# Single-residue replacements in a minibinder against a glyoxalase-like protein

The starting design is an 86-residue helical minibinder set against a glyoxalase-like domain-containing protein from Actinomycetes. Its third helix supplies most of the interface, lying across the target's strands and neighbouring loops, while the first and second helices add contacts with loops.

Target sequence: MHRSRLFGMLVDTPATEAGAAVSFWTAALGGSARQDPDEPEYTRVADVVPGVAVVVQAVDDRPRIHLDIETDDVEAETARLLGFGAQLVEDRGGHRILRAPGGHLVCVVPVQSSPELFAGDSRVWS

Starting binder sequence: MRTAEELQAEINEKYAELQENPDMDEDGLEAIMARLRELVDEIDDWGDYHHHHGHAGAAAEADELRYSSRIVRFQVRRALAALAAQ

Backbone model:
Amino acid sequence: MHRSRLFGMLVDTPATEAGAAVSFWTAALGGSARQDPDEPEYTRVADVVPGVAVVVQAVDDRPRIHLDIETDDVEAETARLLGFGAQLVEDRGGHRILRAPGGHLVCVVPVQSSPELFAGDSRVWS
Amino acid sequence: MRTAEELQAEINEKYAELQENPDMDEDGLEAIMARLRELVDEIDDWGDYHHHHGHAGAAAEADELRYSSRIVRFQVRRALAALAAQ
Repeated sequence: MHRSRLFGMLVDTPATEAGAAVSFWTAALGGSARQDPDEPEYTRVADVVPGVAVVVQAVDDRPRIHLDIETDDVEAETARLLGFGAQLVEDRGGHRILRAPGGHLVCVVPVQSSPELFAGDSRVWS
Repeated sequence: MRTAEELQAEINEKYAELQENPDMDEDGLEAIMARLRELVDEIDDWGDYHHHHGHAGAAAEADELRYSSRIVRFQVRRALAALAAQ
């Protein structure tokens, strides 16, 4: 038995475009940009979707969107998603990168939201 | 210069250290955080070196190493916040 939920949507943006993308998504969705100075490649577009993070991630790659599923048991959630037809792309130790049917990437990560949000919005799997 | 695999292995070692020591004090948590920040610099140097030398996929791998490190740094911050609430 374990719990998981959709943590967020990551807007993977070429690093040279990241500043413009942050400005665009903040204006388009009506939120505010928040960035931890220790993690300058990530900018959260805050206050736009209740309970779900929207994050502009600066990458040195083509633009894409990927999803993060957070869980209290990364191995169990990975096995569950593989059972539904996801394919393991990489095992990064603390998290897993999967490809869902249709080709989109999904990262299975440990809990990142507050304990209260996770407990209230996650689903229990057996 | 270490390999990408060795950088990832240290990230994983720090996460294991955190998981295996749930009663770690603030000094221990801050030491892990400090090492992870140094690792980000090392990952950046690794990425710059291999990108400059035309190694395909190096930039994407550096991005993944930073992401992996960020996941662990976030767990350390959660542990620090939990201690502060006691």

The target surface includes acidic loops at D36–E41 and D60–D61, a loop at R92–H95, the strand residues Y42, I97, C107, V109 and P110, and a further loop beginning at V111. All structures, and every gain, loss or lack of effect described here, are computed estimates, not measurements. Each trial makes one replacement in the parent, the best design up to that point, and is compared with it.

## Trial 1: Q8->F

Binder Q8, in helix 1, rests against target R92 and hydrogen-bonds to its side chain and backbone. With phenylalanine here, predicted binding is reduced. The variant cannot be placed reliably on the target, so its contacts are unknown, but a phenyl ring cannot supply the hydrogen bonds of the glutamine amide.

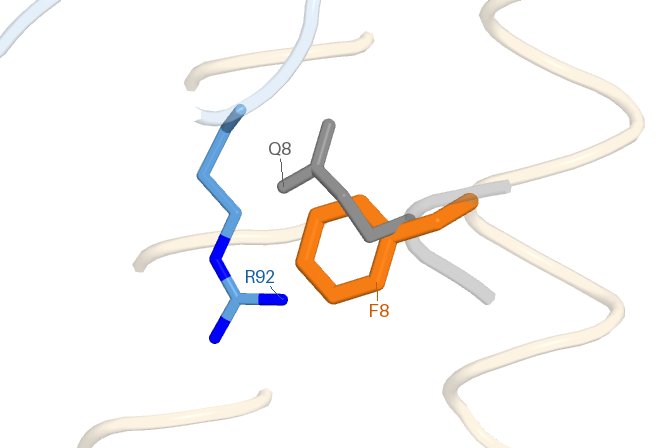
Q8->F beside target R92, with the old side chain in gray, the new one in orange and target residues in blue. Each close-up shows one of several predicted models, with close polar atoms joined by dashes; the text goes by what most predictions agree on, which may be fewer bonds.

## Trial 2: N12->P

Proline replaces binder N12, a helix 1 residue that only grazes target R92, G93 and G94. The modelled interface deteriorates. P12 stays marginally in touch with R92 and G93, while binder Q8 loses its hydrogen bonds to R92. Lacking a backbone NH, proline probably disturbs the helix one turn from Q8.

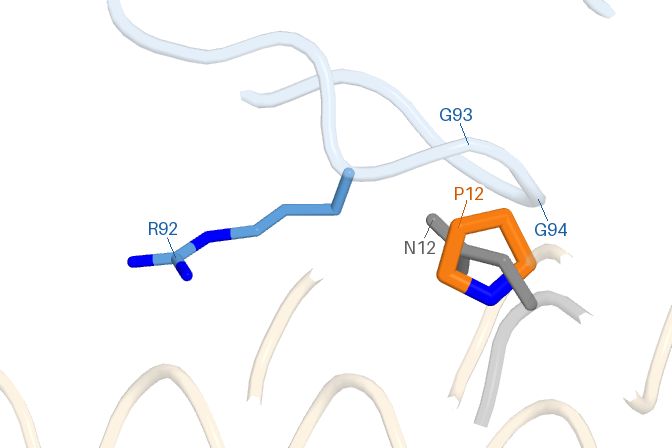
N12->P with target R92, G93 and G94.

## Trial 3: E64->F

Binder E64, in helix 3, holds its negative charge close to that of target E90. Its replacement by phenylalanine is predicted to stabilize the complex, and the variant becomes the parent. F64 lies against target E90, R92 and I97, and binder R66 gains a salt bridge to target D60. The benefit likely combines relief of charge repulsion with burial of the ring against the strands.

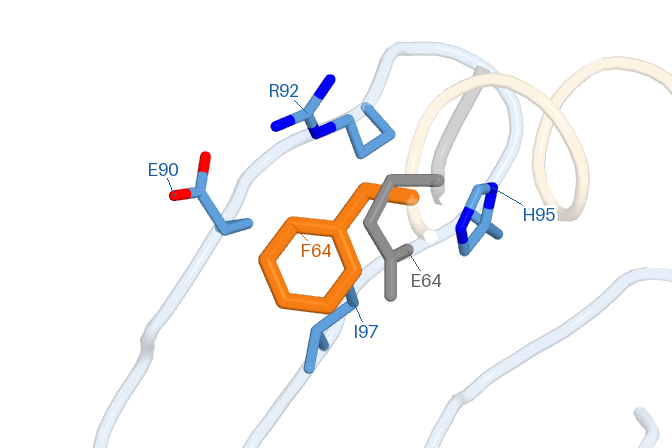
E64->F with target E90, R92, H95 and I97.

## Trial 4: R66->Y

This trial puts tyrosine in place of binder R66, the helix 3 residue now paired with target D60. Computed binding goes down sharply. No dependable arrangement of the complex emerges. A plausible cause is the removal of a positive charge that complements this acidic loop.

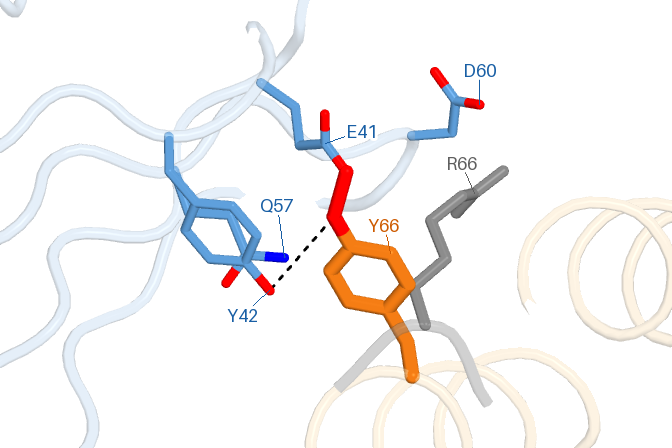
R66->Y with target E41, Y42, Q57 and D60.

## Trial 5: Y67->L

Binder Y67 reaches from helix 3 to target Y42, H95 and C107 and hydrogen-bonds to target D68. The leucine variant underperforms in silico by a wide margin. L67 keeps the contacts with H95 and C107 but loses those with Y42 and D68. Its short, branched side chain may be the wrong shape for this site.

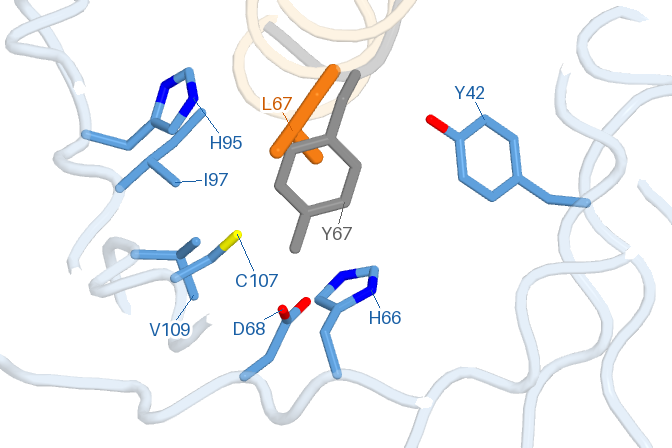
Y67->L among target residues including Y42, D68, H95 and C107.

## Trial 6: L65->F

Binder L65, in helix 3, makes only glancing contact with target R92. Phenylalanine at this position is predicted to destabilize the complex severely, and the binder's placement becomes uncertain. So slight an original contact does not explain the loss; the larger ring may instead upset the binder's own helix packing.

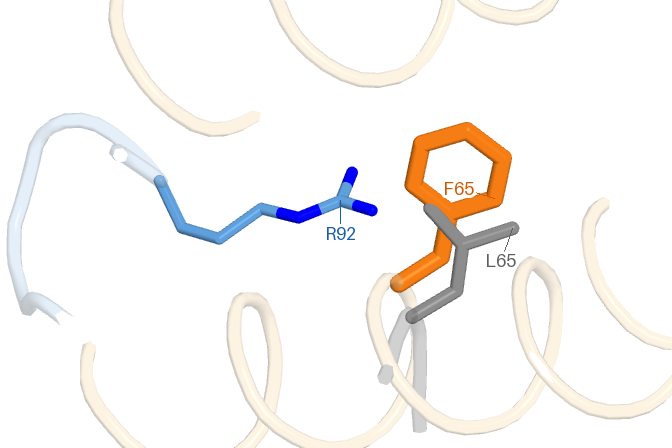
L65->F beside target R92.

## Trial 7: D63->A

Binder D63, in helix 3, sits against target V59 and D60 and hydrogen-bonds to the backbone of D60 and D61, close to the like charge of D60. On truncation to alanine, predicted binding is reduced. A63 has no persistent target contact, and binder R66 switches its salt bridge from target D60 to E41. The backbone hydrogen bonds appear to be worth more than the repulsion costs.

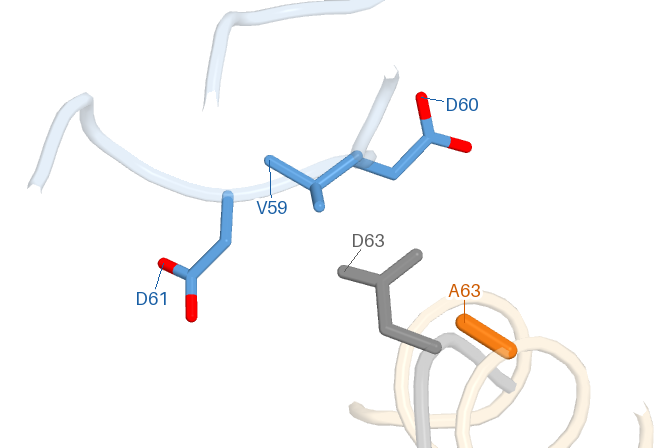
D63->A with target V59, D60 and D61.

## Trial 8: Y67->M

Methionine replaces binder Y67, whose ring meets target Y42, H95 and C107 and which hydrogen-bonds to target D68. The variant outperforms the parent in silico, so M67 is carried forward alongside F64. M67 only brushes target Q57, H66, H95, I97 and C107, while binder R73 gains a salt bridge to target E41. These light contacts do not fully account for the gain. A flexible, unbranched chain may fit the site more easily than either tyrosine or leucine.

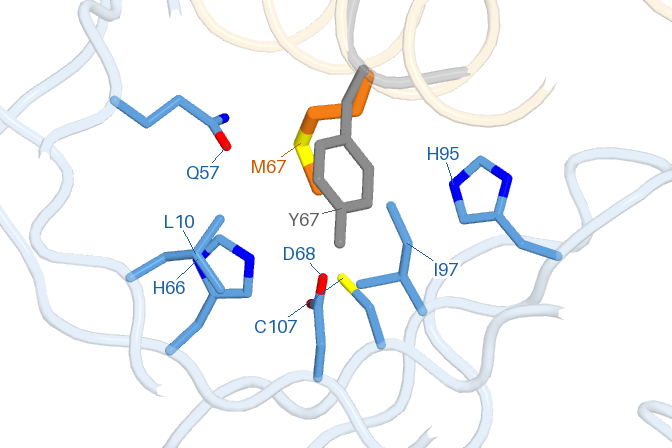
Y67->M among target residues including Q57, H66, H95, I97 and C107.

## Trial 9: R73->M

In the parent, binder R73 of helix 3 forms a salt bridge with target E41. Computed binding goes down when it becomes methionine. M73 merely skims target D38 and E39, and binder D63 loses its hydrogen bond to the backbone of target D61. A long but neutral side chain seems a poor substitute for a cation beside this acidic loop.

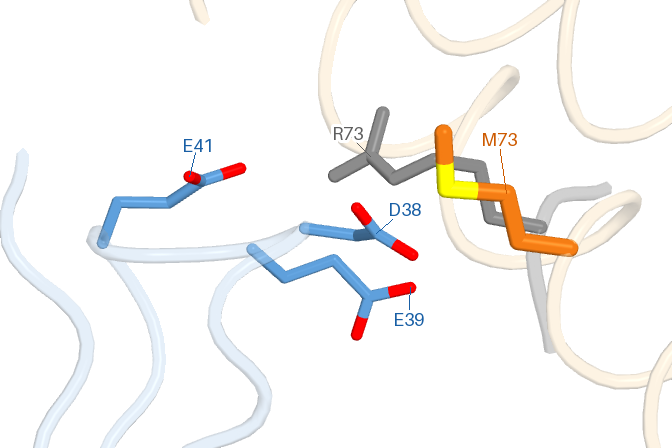
R73->M with target D38, E39 and E41.

## Trial 10: N12->D

Binder N12, at the fringe of target R92, G93 and G94, is changed to the similarly sized aspartate. This variant underperforms in silico. D12 makes the same faint contacts, and the distant binder R77 loses a contact with target E39. The local contacts offer no clear explanation, though the added negative charge may be unfavourable against a largely acidic target.

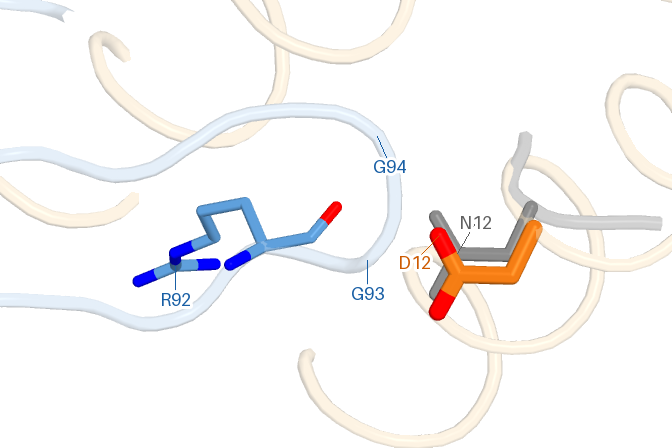
N12->D with target R92, G93 and G94.

## Trial 11: D63->S

Serine, smaller but still polar, replaces binder D63, which contacts target V59 and bonds to the backbone of D60 and D61. The modelled interface deteriorates. S63 makes no lasting target contact, and the salt bridges from binder R66 to target D60 and binder R73 to target E41 disappear as R66 turns to E41. Serine, like alanine, is probably too short to hold the loop.

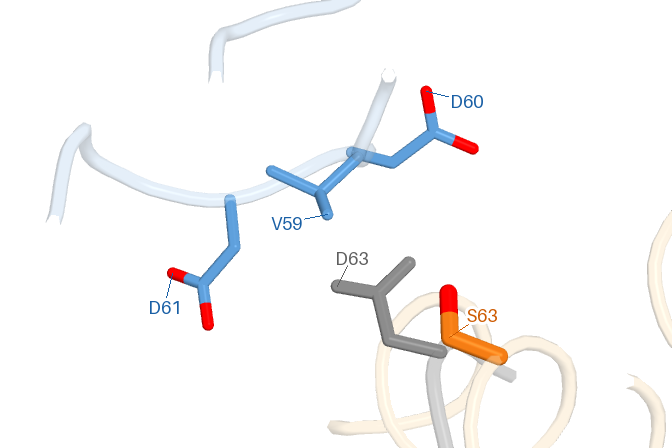
D63->S with target V59, D60 and D61.

## Trial 12: Q75->N

Binder Q75, in helix 3, touches target P110 and hydrogen-bonds to the backbone of V111. Shortening it to asparagine leaves predicted binding essentially unchanged, and the parent is retained. N75 no longer engages the target steadily. New contacts elsewhere may compensate, including a hydrogen bond from binder R78 to the backbone of target Q112.

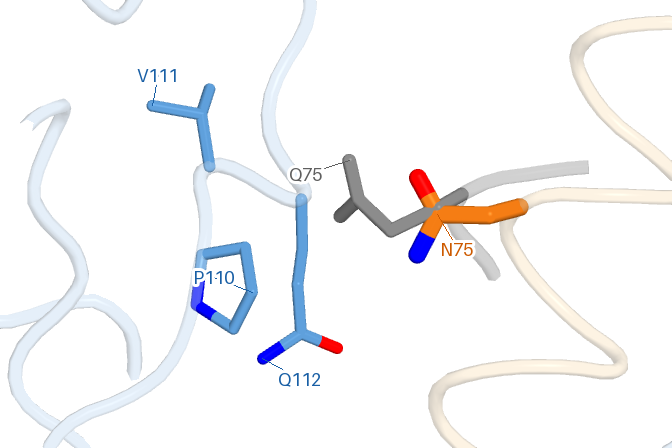
Q75->N with target P110, V111 and Q112.

## Trial 13: D63->H

Histidine takes the place of binder D63, the hydrogen-bond partner of the target backbone at D60 and D61. The replacement is predicted to destabilize the complex. H63 stays against target V59 and hydrogen-bonds to Q57, but the backbone bonds are gone. Alanine, serine and histidine share this loss, which suggests that those bonds are what makes aspartate valuable here.

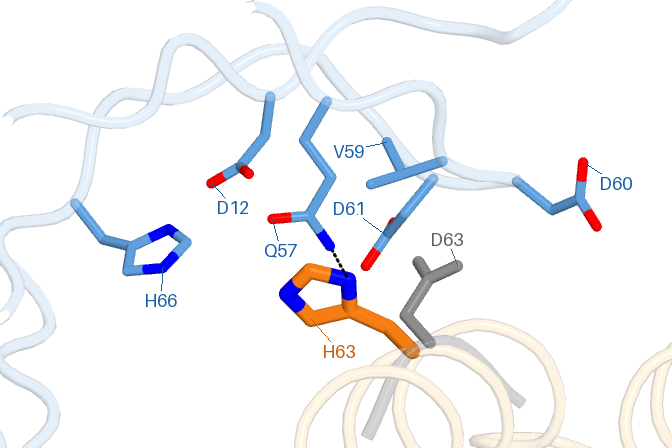
D63->H among target residues including Q57, V59, D60 and D61.

## Trial 14: I71->F

Binder I71, in helix 3, nestles against target H95, V109 and P110. With phenylalanine, computed binding goes down. F71 keeps H95 and V109 and reaches Q112, but both it and binder Q75 lose contact with target P110. The ring is probably too bulky to preserve the close fit of isoleucine.

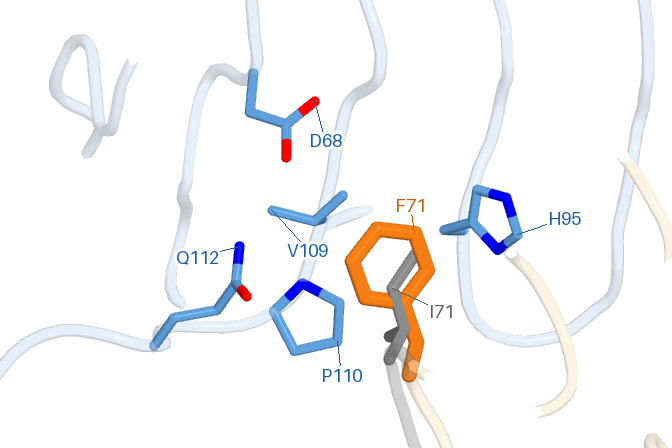
I71->F with target D68, H95, V109, P110 and Q112.

## Trial 15: I71->W

Tryptophan now replaces binder I71 at its site on target H95, V109 and P110. Predicted binding is greatly reduced. The complex has no trustworthy geometry from which to read contacts. Taken with the phenylalanine result, this suggests a penalty that grows with the size of the aromatic side chain.

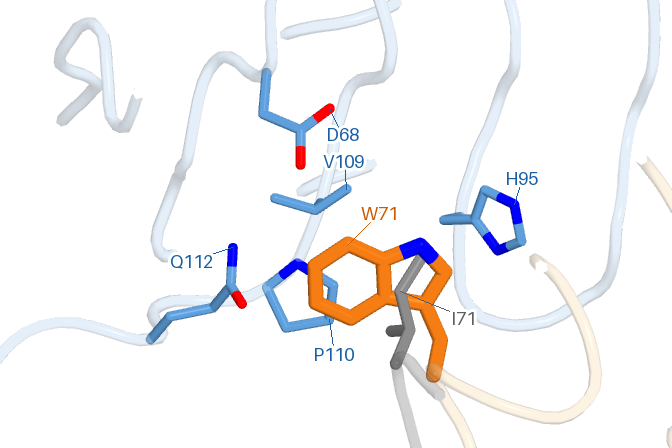
I71->W with target D68, H95, V109, P110 and Q112.

## Trial 16: S68->D

Binder S68, a small helix 3 residue in light contact with target R92 and H95, becomes aspartate. The modelled interface deteriorates markedly. The new aspartate lies against R92 and forms a salt bridge with it, while binder Q8 loses its side-chain hydrogen bond and packing with that arginine. The new ion pair may draw R92 away from a more useful arrangement, and confining a charge in the interface may add a desolvation cost.

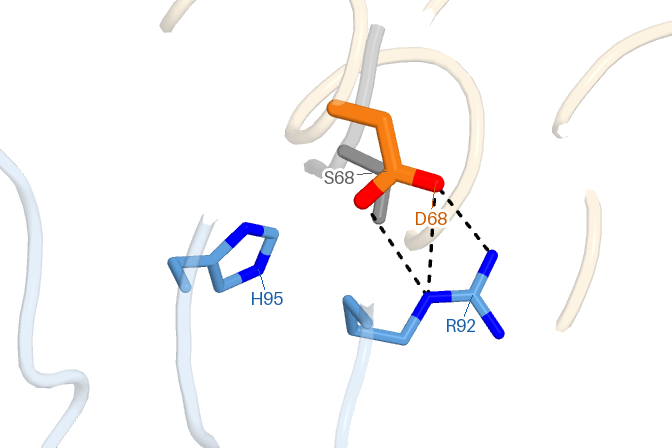
S68->D with target R92 and H95.

## Trial 17: F74->R

Binder F74, in helix 3, leans on target Y42 and Q112. With arginine in its place, predicted binding is greatly improved, and the variant becomes the parent. R74 keeps both contacts, adds hydrogen bonds to both residues and forms a salt bridge with target E39. Binder R70 also takes over the pairing with target E41 from binder R73. Arginine likely suits the site because its long chain preserves packing while its charged tip satisfies polar groups that a phenyl ring cannot.

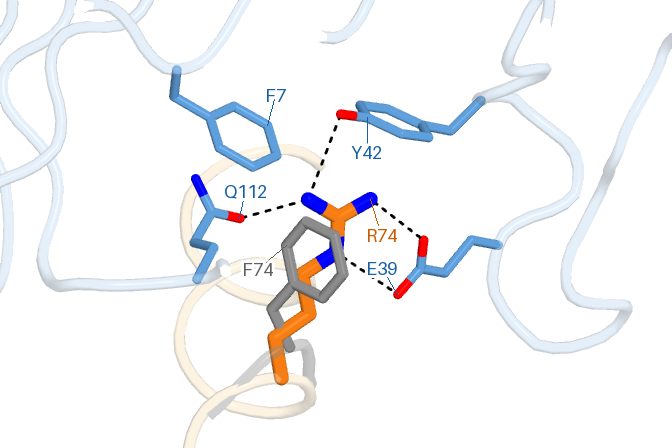
F74->R with target F7, E39, Y42 and Q112.

## Trial 18: N12->T

Threonine replaces binder N12, still only loosely associated with target R92, G93 and G94. Computed binding stays about level, so the parent is kept. T12 grazes R92 and G93, and the other contacts hold. This peripheral position appears to tolerate another small, neutral, polar residue better than it does proline or aspartate.

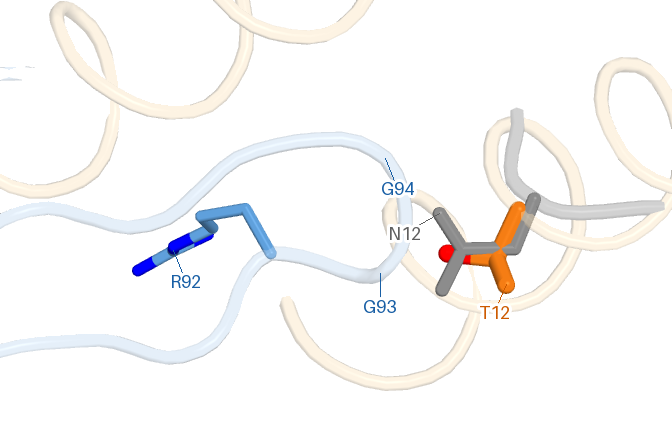
N12->T with target R92, G93 and G94.

## Trial 19: R78->N

Binder R78, toward the end of helix 3, lies along target V111 and hydrogen-bonds to the backbone of V111 and S113. The asparagine variant underperforms in silico. N78 makes only faint contact with V111, Q112 and S113, and is probably too short to bond to this loop. New contacts from binder Y15 to target P110 and binder I71 to target Q112 do not make up the difference.

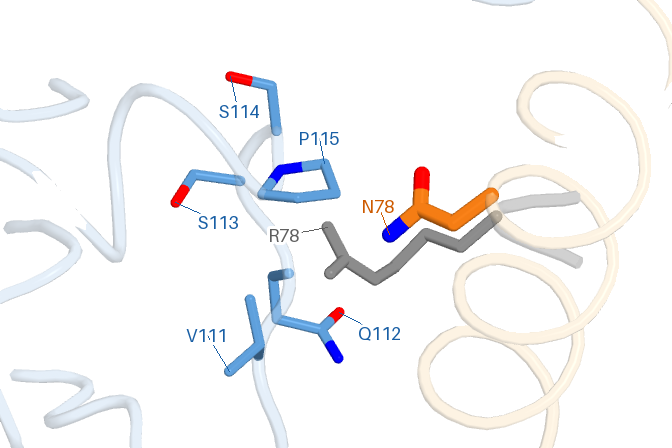
R78->N with target V111, Q112, S113, S114 and P115.

## The final design: E64->F, Y67->M and F74->R

The best design carries these three replacements, all in helix 3. It far outperforms the starting design in silico, and its interface is predicted with confidence.

Final binder sequence: MRTAEELQAEINEKYAELQENPDMDEDGLEAIMARLRELVDEIDDWGDYHHHHGHAGAAAEADFLRMSSRIVRRQVRRALAALAAQ

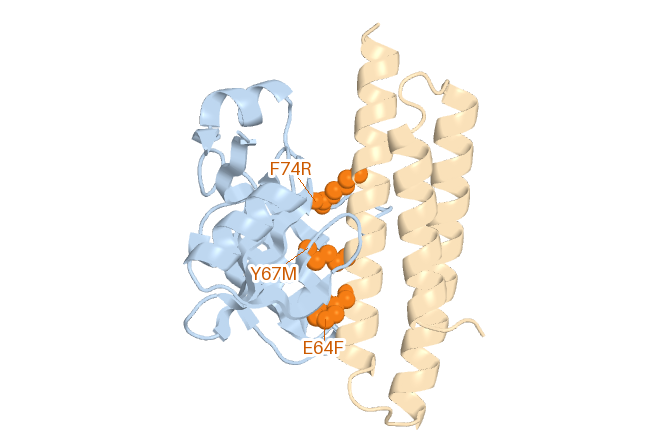
The final complex, with the target in pale blue, the binder in pale orange and the side chains that differ from the start as orange spheres.

## What the predictions favor against this target

The predictions favor a helix with a closely fitted nonpolar centre. At binder position 64, phenylalanine against target E90, R92 and I97 is preferred to an acid. Position 67 does best with flexible methionine, less well with tyrosine and poorly with leucine, so hydrophobicity alone is not enough. Position 71 favors isoleucine over larger aromatics against target H95, V109 and P110.

Around this centre, they favor long, positively charged side chains. Binder R66, R70, R74 and R77 pair with target D60, E41, E39 and D36, respectively, although R70 and R77 are untested by replacement. Arginine at position 74 gives the largest predicted gain, and binder R73 and R78 hydrogen-bond to loop backbone. Binder D63 and Q8 are also worth keeping, apparently for their hydrogen bonds to the target's D60–D61 backbone and to R92.

Asparagine at binder position 75 and threonine at 12 are tolerated without predicted benefit. The predictions argue against neutral replacements for the arginines at 66, 73 and 78, aromatic bulk at 8, 65 or 71, proline or aspartate at 12, and aspartate at 68, even though it adds a salt bridge.